# Substitutions in a minibinder against a bacterial MpsC domain protein

The target is a bacterial Na+-translocating membrane potential-generating system MpsC domain-containing protein.

Target sequence: MKNSIPRGEAEHQISQAIIRFEQEYMGRGPEEVRTVIFDDIIFVRLKGVLTPAEKQLANTEDNQKGRSLIKQVRQELLEKARPLLERIIIDITGCEIVSLHTDISIATGERVIIFTLVRALKFNA

Starting minibinder sequence: SNKKIIEYLIEIKSIPAIDLLLKAATDDSLEKLGEVAKEYVDNEEGTDDDVAKVSVILEFIRAEIERRRRERQ

The two are predicted to dock like this:
């Protein structure tokens, strides 16, 4: 691998890898993934992440329980998948991960995934 | 660019997601983010609504910086 790639290419590679990860591990690819690298942070925004079953559960009348269950299941799946996600980032960036944070909005079907790195990434222009 | 992260934050509707980012950032990255956000606001780099949202984000950044300073004392 070359020593560095442009920032936009790294962001694109991460987005594509996250799409494949979601398809293979979560059973459904998101409609869109956008990635921003800032200093030692990788900020990934996913749109359209809910499955048809999750959409139905989220849209039932008076079902705060359904939305809470979706969040719980998604958190558990992410914790199980954390090493794979971190490997994806390490393979693309060459940089070790300090932490991974995530949240999902059931109302909008959007997820954010935040990776923090051991150092700021450097890129070709 | 350094400003790309601010544009992403403007697009995000979830305040908890923004807060998660701020809690996750290192001290150095949080301060750099504050500098970029302040420059955006000072230079009025977007629409009035966008500038107003970044101004709120800047307040969140400053609050987190201050929270960390108090915890070190």
């Amino acid at each position: 691998m070359k020593n560095s790639i442009p920032r936009g290419e790294a962001e694109h590679q991460i987005s594509q890898a996250i799409i494949r990860f979601e398809q293979e591990y979560m059973g459904r690819g998101p409609e869109e993934v956008r990635t921003v690298i800032f200093d030692d942070i990788i900020f990934v925004r996913l749109k359209g992440v809910l499955t048809p079953a999750e959409k139905q559960l989220a849209n039932t009348e008076d079902n705060q329980k359904g939305r809470s269950l979706i969040k719980q299941v998604r958190q558990e799946l992410l914790e199980k998948a954390r090493p794979l996600l971190e490997r994806i980032i390490i393979d693309i960036t060459g940089c070790e991960i300090v932490s991974l944070h995530t949240d999902i909005s059931i109302a909008t079907g959007e997820r954010v995934i935040i990776f923090t790195l051991v150092r700021a990434l450097k890129f070709n222009a | 660019s350094n400003k790309k992260i601010i544009e992403y934050l403007i697009e995000i509707k979830s305040i908890p997601a923004i807060d998660l980012l701020l809690k996750a950032a290192t001290d150095d990255s949080l301060e750099k983010l504050g500098e970029v956000a302040k420059e955006y606001v000072d230079n009025e780099e977007g629409t009035d609504d966008d500038v107003a949202k970044v101004s709120v984000i800047l307040e969140f950044i400053r609050a987190e910086i201050e929270r960390r300073r108090r915890e070190r004392q």

All structures and outcomes here are computed predictions, and none has been checked by experiment.

## Design 1: Lys32Glu

Lys32Glu is compared with the starting sequence, the first running best, and its predicted binding is worse. Lys32, on the binder's third helix, lies against target Phe38 and forms a salt bridge with target Asp39. Glutamate puts a negative charge beside that aspartate, probably turning attraction into repulsion, although the variant has no reliable bound structure to confirm this.

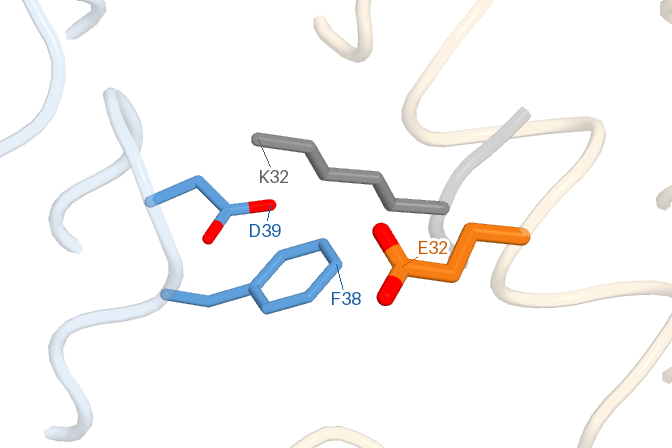
Lys32Glu beside target Phe38 and Asp39, with the old side chain in gray, the new one in orange and target residues in blue. Only one of the repeated predictions is pictured each time, with dashes for its possible hydrogen bonds; the text follows the consensus of the predictions, so the two can differ.

## Design 2: Leu9Glu and Glu11Ser

Together, Leu9Glu and Glu11Ser seem to diminish predicted affinity. On the binder's first helix, Leu9 touches target Phe43, while Glu11 forms salt bridges with target Arg34 and Arg45 and a backbone hydrogen bond to the latter. The variant cannot be placed with confidence. Adding charge beside an aromatic ring and removing the arginines' acidic partner could each contribute.

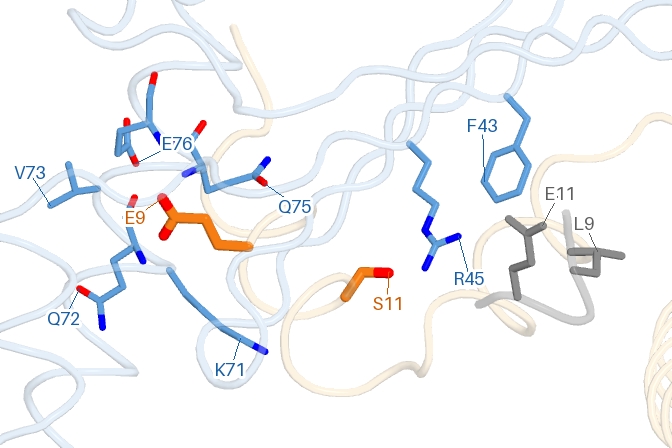
Leu9Glu and Glu11Ser laid onto the earlier design's pose, with target residues including Phe43, Arg45 and Lys71.

## Design 3: Lys4Val and Leu21Phe

Consider Lys4Val with Leu21Phe. The pair is predicted to hurt binding. Binder Lys4 forms a salt bridge with the target's Glu11, which valine cannot do. Leu21, on the binder's second helix, rests against target Ile41 and Ile114, where a rigid ring may fit poorly. The new contacts are uncertain, and neither substitution can be blamed alone.

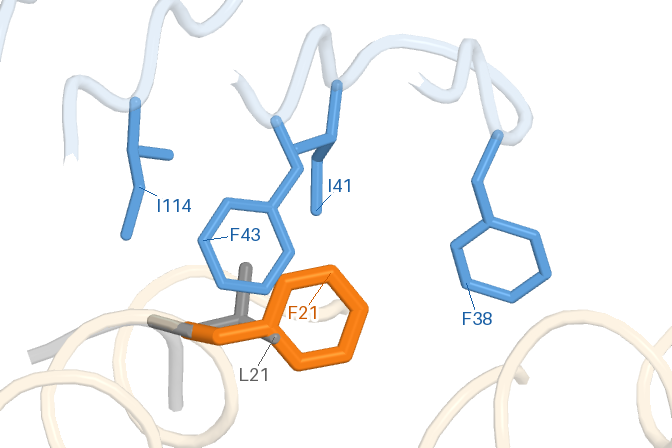
Leu21Phe among target Phe38, Ile41, Phe43 and Ile114.

## Design 4: Ser14Tyr

On this prediction, Ser14Tyr would make binding much stronger. Ser14, in the loop after the binder's first helix, only grazes target Asp103. Tyrosine hydrogen-bonds to that aspartate and lies along the target strand from Asp103 to Ser105. Its longer reach may explain the gain, which comes even though binder Glu11 loses its salt bridge to target Arg45. This design becomes the running best.

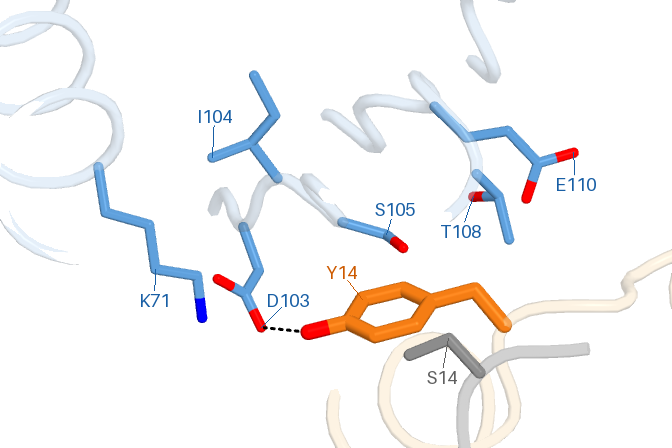
Ser14Tyr with target residues including Asp103, Ile104 and Ser105.

## Design 5: Ala25Phe

Incorporating Ala25Phe is expected to reduce affinity sharply. Ala25 sits in the loop after the binder's second helix, in marginal contact with target Ile41. With phenylalanine there, no convincing complex emerges. The ring may be too large for the space or may distort the loop, so a light contact need not signal a cavity to fill.

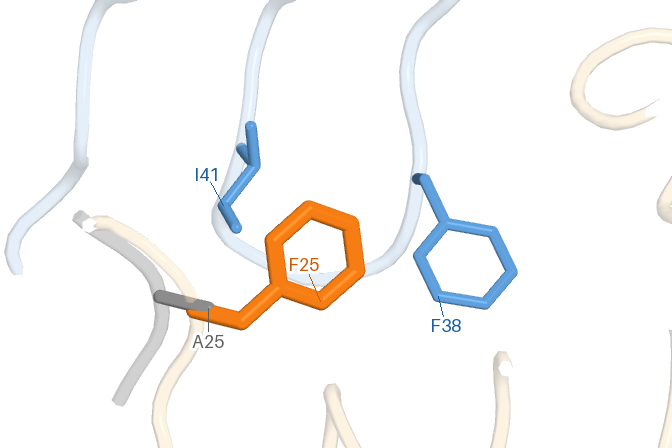
Ala25Phe near target Phe38 and Ile41.

## Design 6: Lys13Tyr and Asp28Gly

Set against the running best, the variant with Lys13Tyr and Asp28Gly is predicted to bind worse. Binder Lys13 brushes target Arg45 and Glu110, whereas tyrosine finds no lasting partner. Glycine removes a like charge near target Asp39, but may also loosen the binder's third helix. Binder Tyr14 meanwhile loses its hydrogen bond to target Asp103 and its packing against Asp103 and Ile104. Either substitution could be responsible.

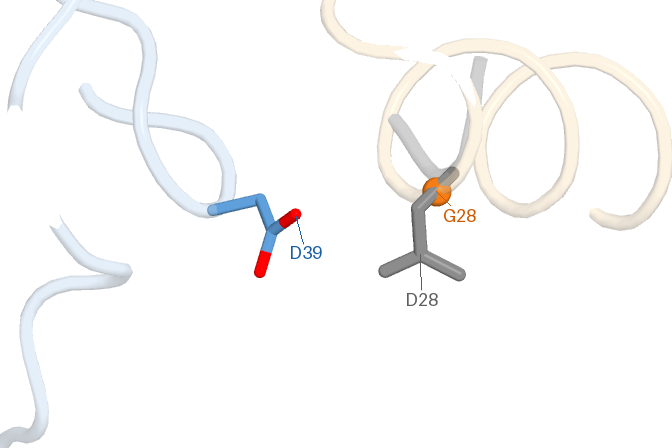
Asp28Gly beside target Asp39.

## Design 7: Leu20Val

Leu20Val seems to diminish modelled affinity greatly. From the binder's second helix, Leu20 reaches target His101, Thr102 and Ile114. Valine is also hydrophobic but is a carbon shorter, and the variant has no dependable placement on the target. The likely inference is that this position needs enough length to reach the target's strands.

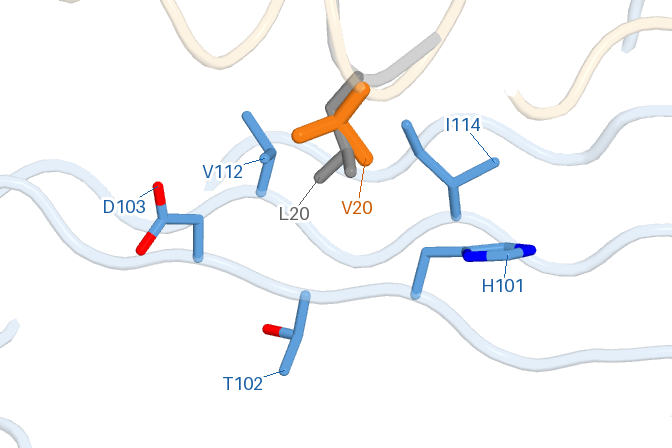
Leu20Val with target His101, Thr102, Asp103, Val112 and Ile114.

## Design 8: Lys32Arg

Next comes Lys32Arg, which leaves predicted binding about the same. Arginine keeps both the contact with target Phe38 and the salt bridge to target Asp39, though binder Ser29 loses its hold on that aspartate. Read alongside Lys32Glu, this suggests that positive charge matters more than which residue supplies it. The running best keeps lysine.

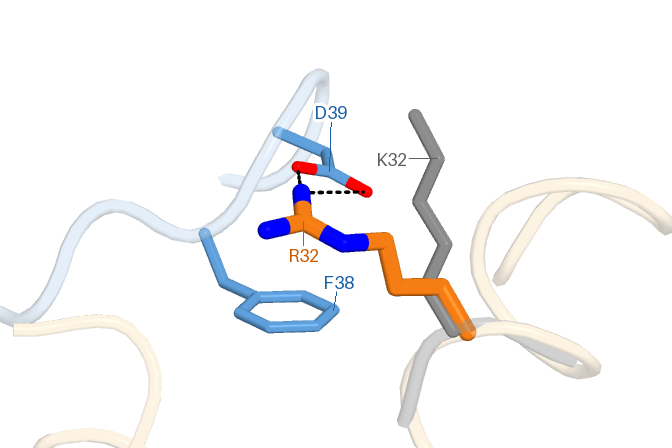
Lys32Arg beside target Phe38 and Asp39.

## Design 9: Ala17Gly and Asp28Gln

As modelled, Ala17Gly with Asp28Gln would make binding weaker. The methyl group of binder Ala17 meets target Val112, while glycine only skims Val112 and Phe43 and generally favors a helix less. Gln28 removes the binder's like charge near target Asp39 but hardly engages it. Contact with target Phe43 also shifts from binder Leu9 to Ile5. Glycine is a plausible cause, but this design does not isolate it.

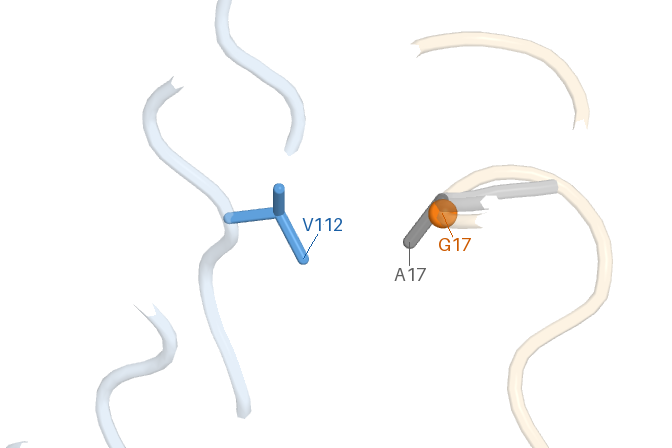
Ala17Gly opposite target Val112.

## Design 10: Ala24Glu

Incorporating Ala24Glu is predicted to reduce affinity severely. Ala24, at the end of the binder's second helix, sits against target His101. The glutamate variant yields no trustworthy bound arrangement. It adds both bulk and charge, and this design alone cannot separate their effects.

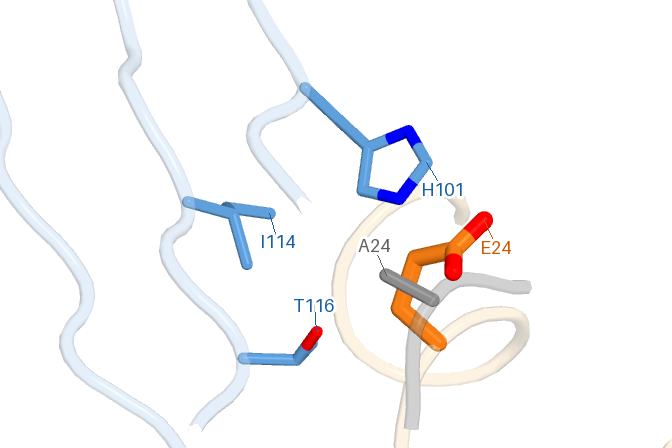
Ala24Glu with target His101, Ile114 and Thr116.

## Design 11: Ala24Gln

The Ala24Gln variant is weighed against the running best, and its computed binding is far worse. Again the alanine contact with target His101 gives way to an uncertain complex. Glutamine is about the size of glutamate but neutral, so charge alone cannot explain both results. The site probably has little room for a long polar side chain.

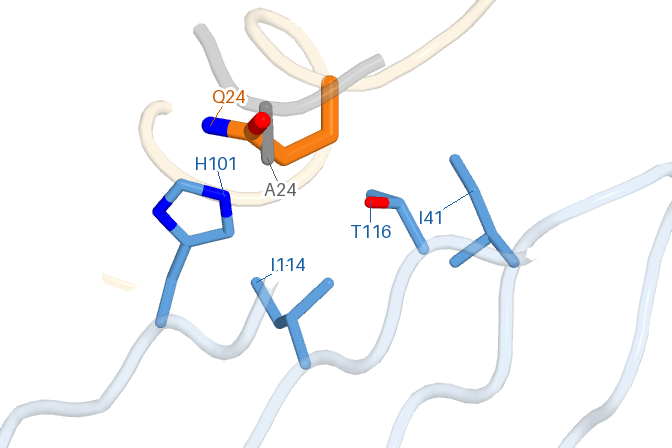
Ala24Gln with target Ile41, His101, Ile114 and Thr116.

## Design 12: Tyr8Phe and Ala17Ser

Tyr8Phe with Ala17Ser seems to leave predicted affinity intact. Without its hydroxyl, binder residue 8 loses hydrogen bonds to the backbone of target Arg34 and Arg45, but the ring still covers those residues, Val36 and Phe43. Binder Ser17 keeps the contact with target Val112. Elsewhere, binder Lys13 and Tyr14 gain backbone hydrogen bonds to target Glu110, while binder Leu9 and Ile12 draw away from target Phe43. These shifts may cancel out. Neither substitution is carried forward.

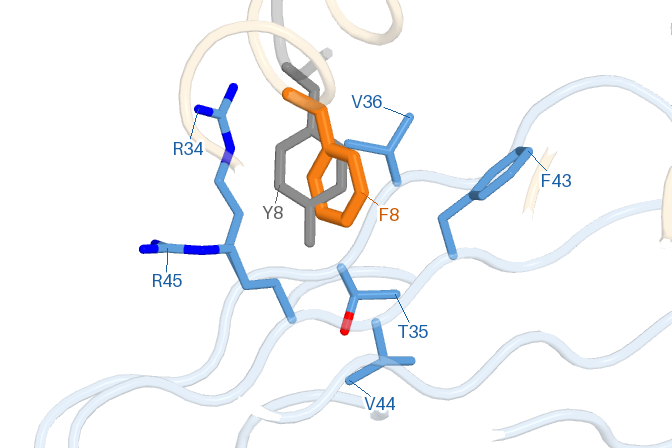
Tyr8Phe with target residues including Arg34, Val36, Phe43 and Arg45.

## Design 13: Ile12Val

Now take Ile12Val. It makes no clear difference to predicted binding. Ile12, in a binder loop, leans on target Phe43 and Arg45, which the shorter valine scarcely reaches. Binder Glu11 regains its salt bridge to target Arg45, perhaps compensating, while binder Thr26 loses a hydrogen bond to target Asp40. The running best retains isoleucine.

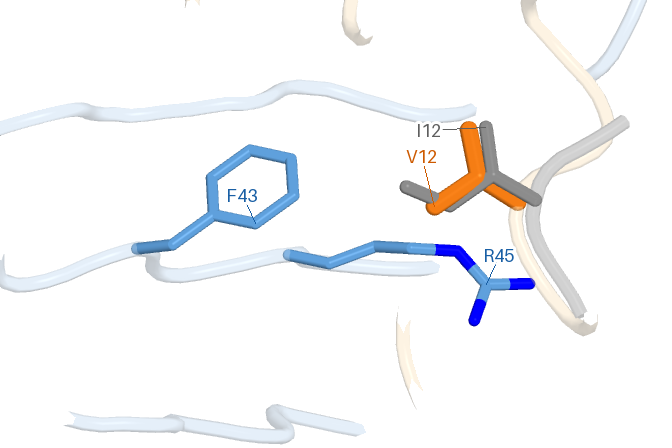
Ile12Val beside target Phe43 and Arg45.

## Design 14: Ile5Leu

On this prediction, Ile5Leu would make binding far stronger. Ile5, on the binder's first helix, contacts target Val36 and Phe38, and leucine extends that contact to Phe43. The side chains are equal in size, so branching farther from the backbone probably suits this hydrophobic patch better. Nearby, binder Tyr8 trades its hydrogen bonds to the target backbone for one to target Arg45, and binder Leu9 leaves target Phe43. The running best now carries Ile5Leu and Ser14Tyr.

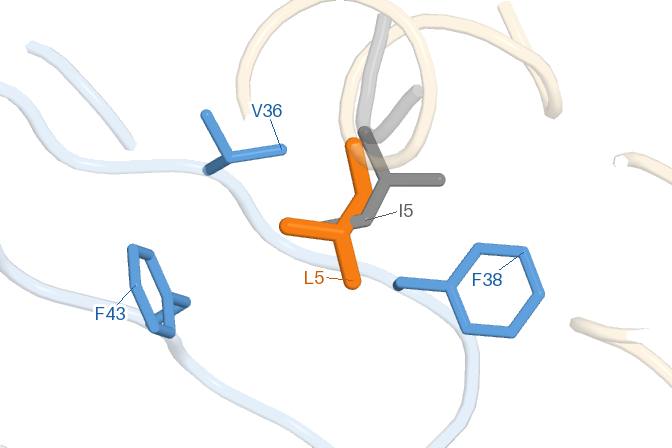
Ile5Leu with target Val36, Phe38 and Phe43.

## Design 15: Leu20Gln

Introducing Leu20Gln is expected to cause a large drop in affinity. Binder Leu20 lies against target His101, Thr102 and Ile114, and with glutamine no well-defined complex is found. Glutamine has the length that valine lacks, but would bring a polar amide toward target Ile114. The position appears to need hydrophobic character as well as reach.

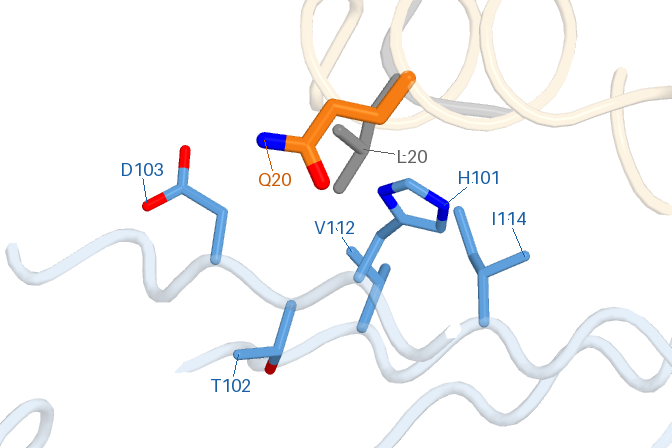
Leu20Gln with target His101, Thr102, Asp103, Val112 and Ile114.

## Design 16: Tyr14Gly

Compared with the running best, Tyr14Gly is judged about equivalent in predicted binding. Glycine gives up the hydrogen bond to target Asp103 and makes only faint contact with target Ser105, Thr108 and Glu110. Binder Leu5 and Tyr8 lose contacts too. In exchange, binder Ile15 meets target Asp103, and binder Leu9 and Glu11 return to target Phe43 and Arg45, respectively.

Tyrosine is therefore dispensable in this background, and its contacts may not fully explain its earlier advantage over serine. Glycine's flexibility might let the loop settle in another way. The running best keeps Tyr14.

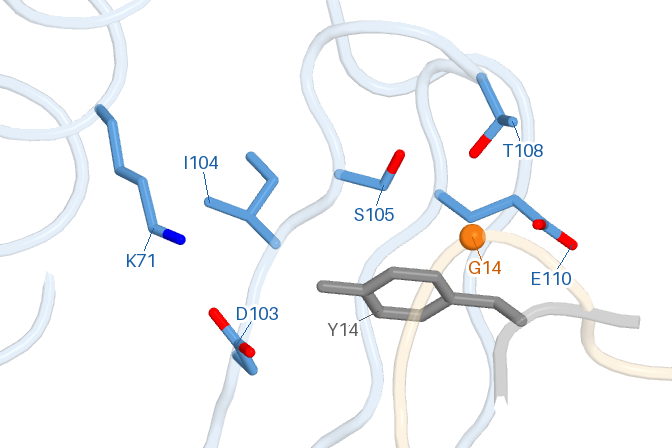
Tyr14Gly with target residues including Asp103, Ser105, Thr108 and Glu110.

## Design 17: Tyr8Val and Leu20Ile

Together, Tyr8Val and Leu20Ile seem to enhance predicted affinity. Binder Val8 still touches target Arg34, Phe43 and Arg45, but loses target Val36 and the hydrogen bond to Arg45. Binder Leu9 regains target Phe43, and binder Glu11 recovers its salt bridge and backbone hydrogen bond to target Arg45, possibly because the smaller valine leaves room.

Binder Ile20 keeps target Ile114 and exchanges target His101 and Thr102 for Asp103. Isoleucine branches like valine but matches leucine in size, which fits the idea that Leu20Val falls short on reach. The credit belongs to the pair, and both substitutions enter the running best.

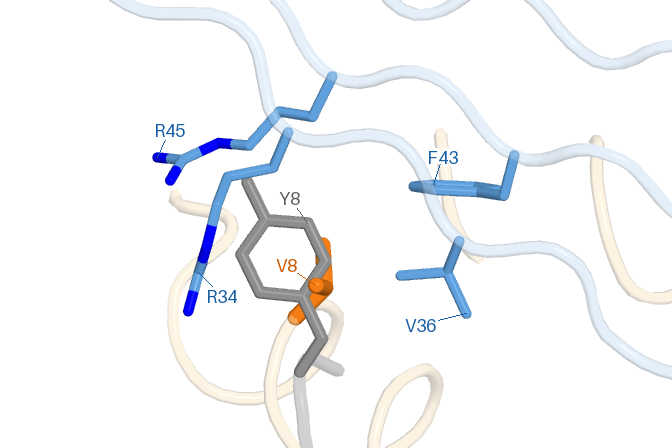
Tyr8Val with target Arg34, Val36, Phe43 and Arg45.

## Design 18: Leu33Phe

Consider Leu33Phe. It is not predicted to change binding appreciably. Leu33, on the binder's third helix, rests against target Phe38, and phenylalanine does the same without finding another partner. Either hydrophobic side chain appears sufficient, and the running best keeps leucine.

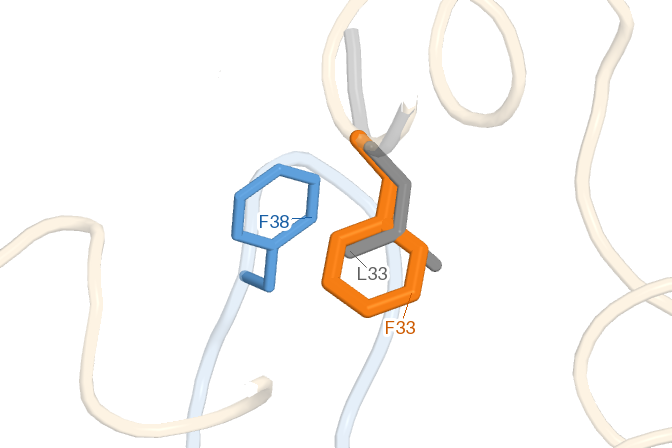
Leu33Phe beside target Phe38.

## The overall best design

Design 17 is the overall best. It carries Ile5Leu, Tyr8Val, Ser14Tyr and Leu20Ile, has a confidently modelled interface, and is predicted to bind far better than the start.

Final sequence: SNKKLIEVLIEIKYIPAIDILLKAATDDSLEKLGEVAKEYVDNEEGTDDDVAKVSVILEFIRAEIERRRRERQ

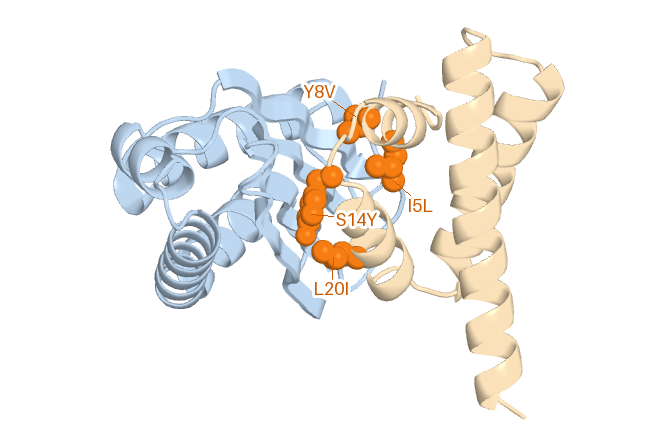
The final complex, with the target in pale blue, the binder in pale orange and the side chains that differ from the start as orange spheres.

## What this target wants from a binder

The predictions favor well-fitted hydrophobic side chains across the target's strands. Around target Phe38 and Phe43, these come from binder positions 5, 8, 9, 12, 21 and 33. Leucine is strongly preferred to isoleucine at 5, while 12 tolerates valine and 33 tolerates phenylalanine. Facing target Ile114, binder position 20 favors leucine or isoleucine, with the best result from Ile20 paired with Val8. Small residues suit binder positions 17, 24 and 25, and alanine serves at each.

Around this core, the predictions favor complementary charges: lysine or arginine at binder position 32 for target Asp39 and, on weaker evidence from paired substitutions, binder Glu11 for target Arg34 and Arg45 and binder Lys4 for target Glu11. Near target Asp103, tyrosine does much better than serine at binder position 14, although glycine matches it once Leu5 is present.

The models argue most strongly against a shorter or polar side chain at binder position 20, a long polar one at 24 and a bulky ring at 25. They also disfavor an acid at 32, beside the target's acidic loop.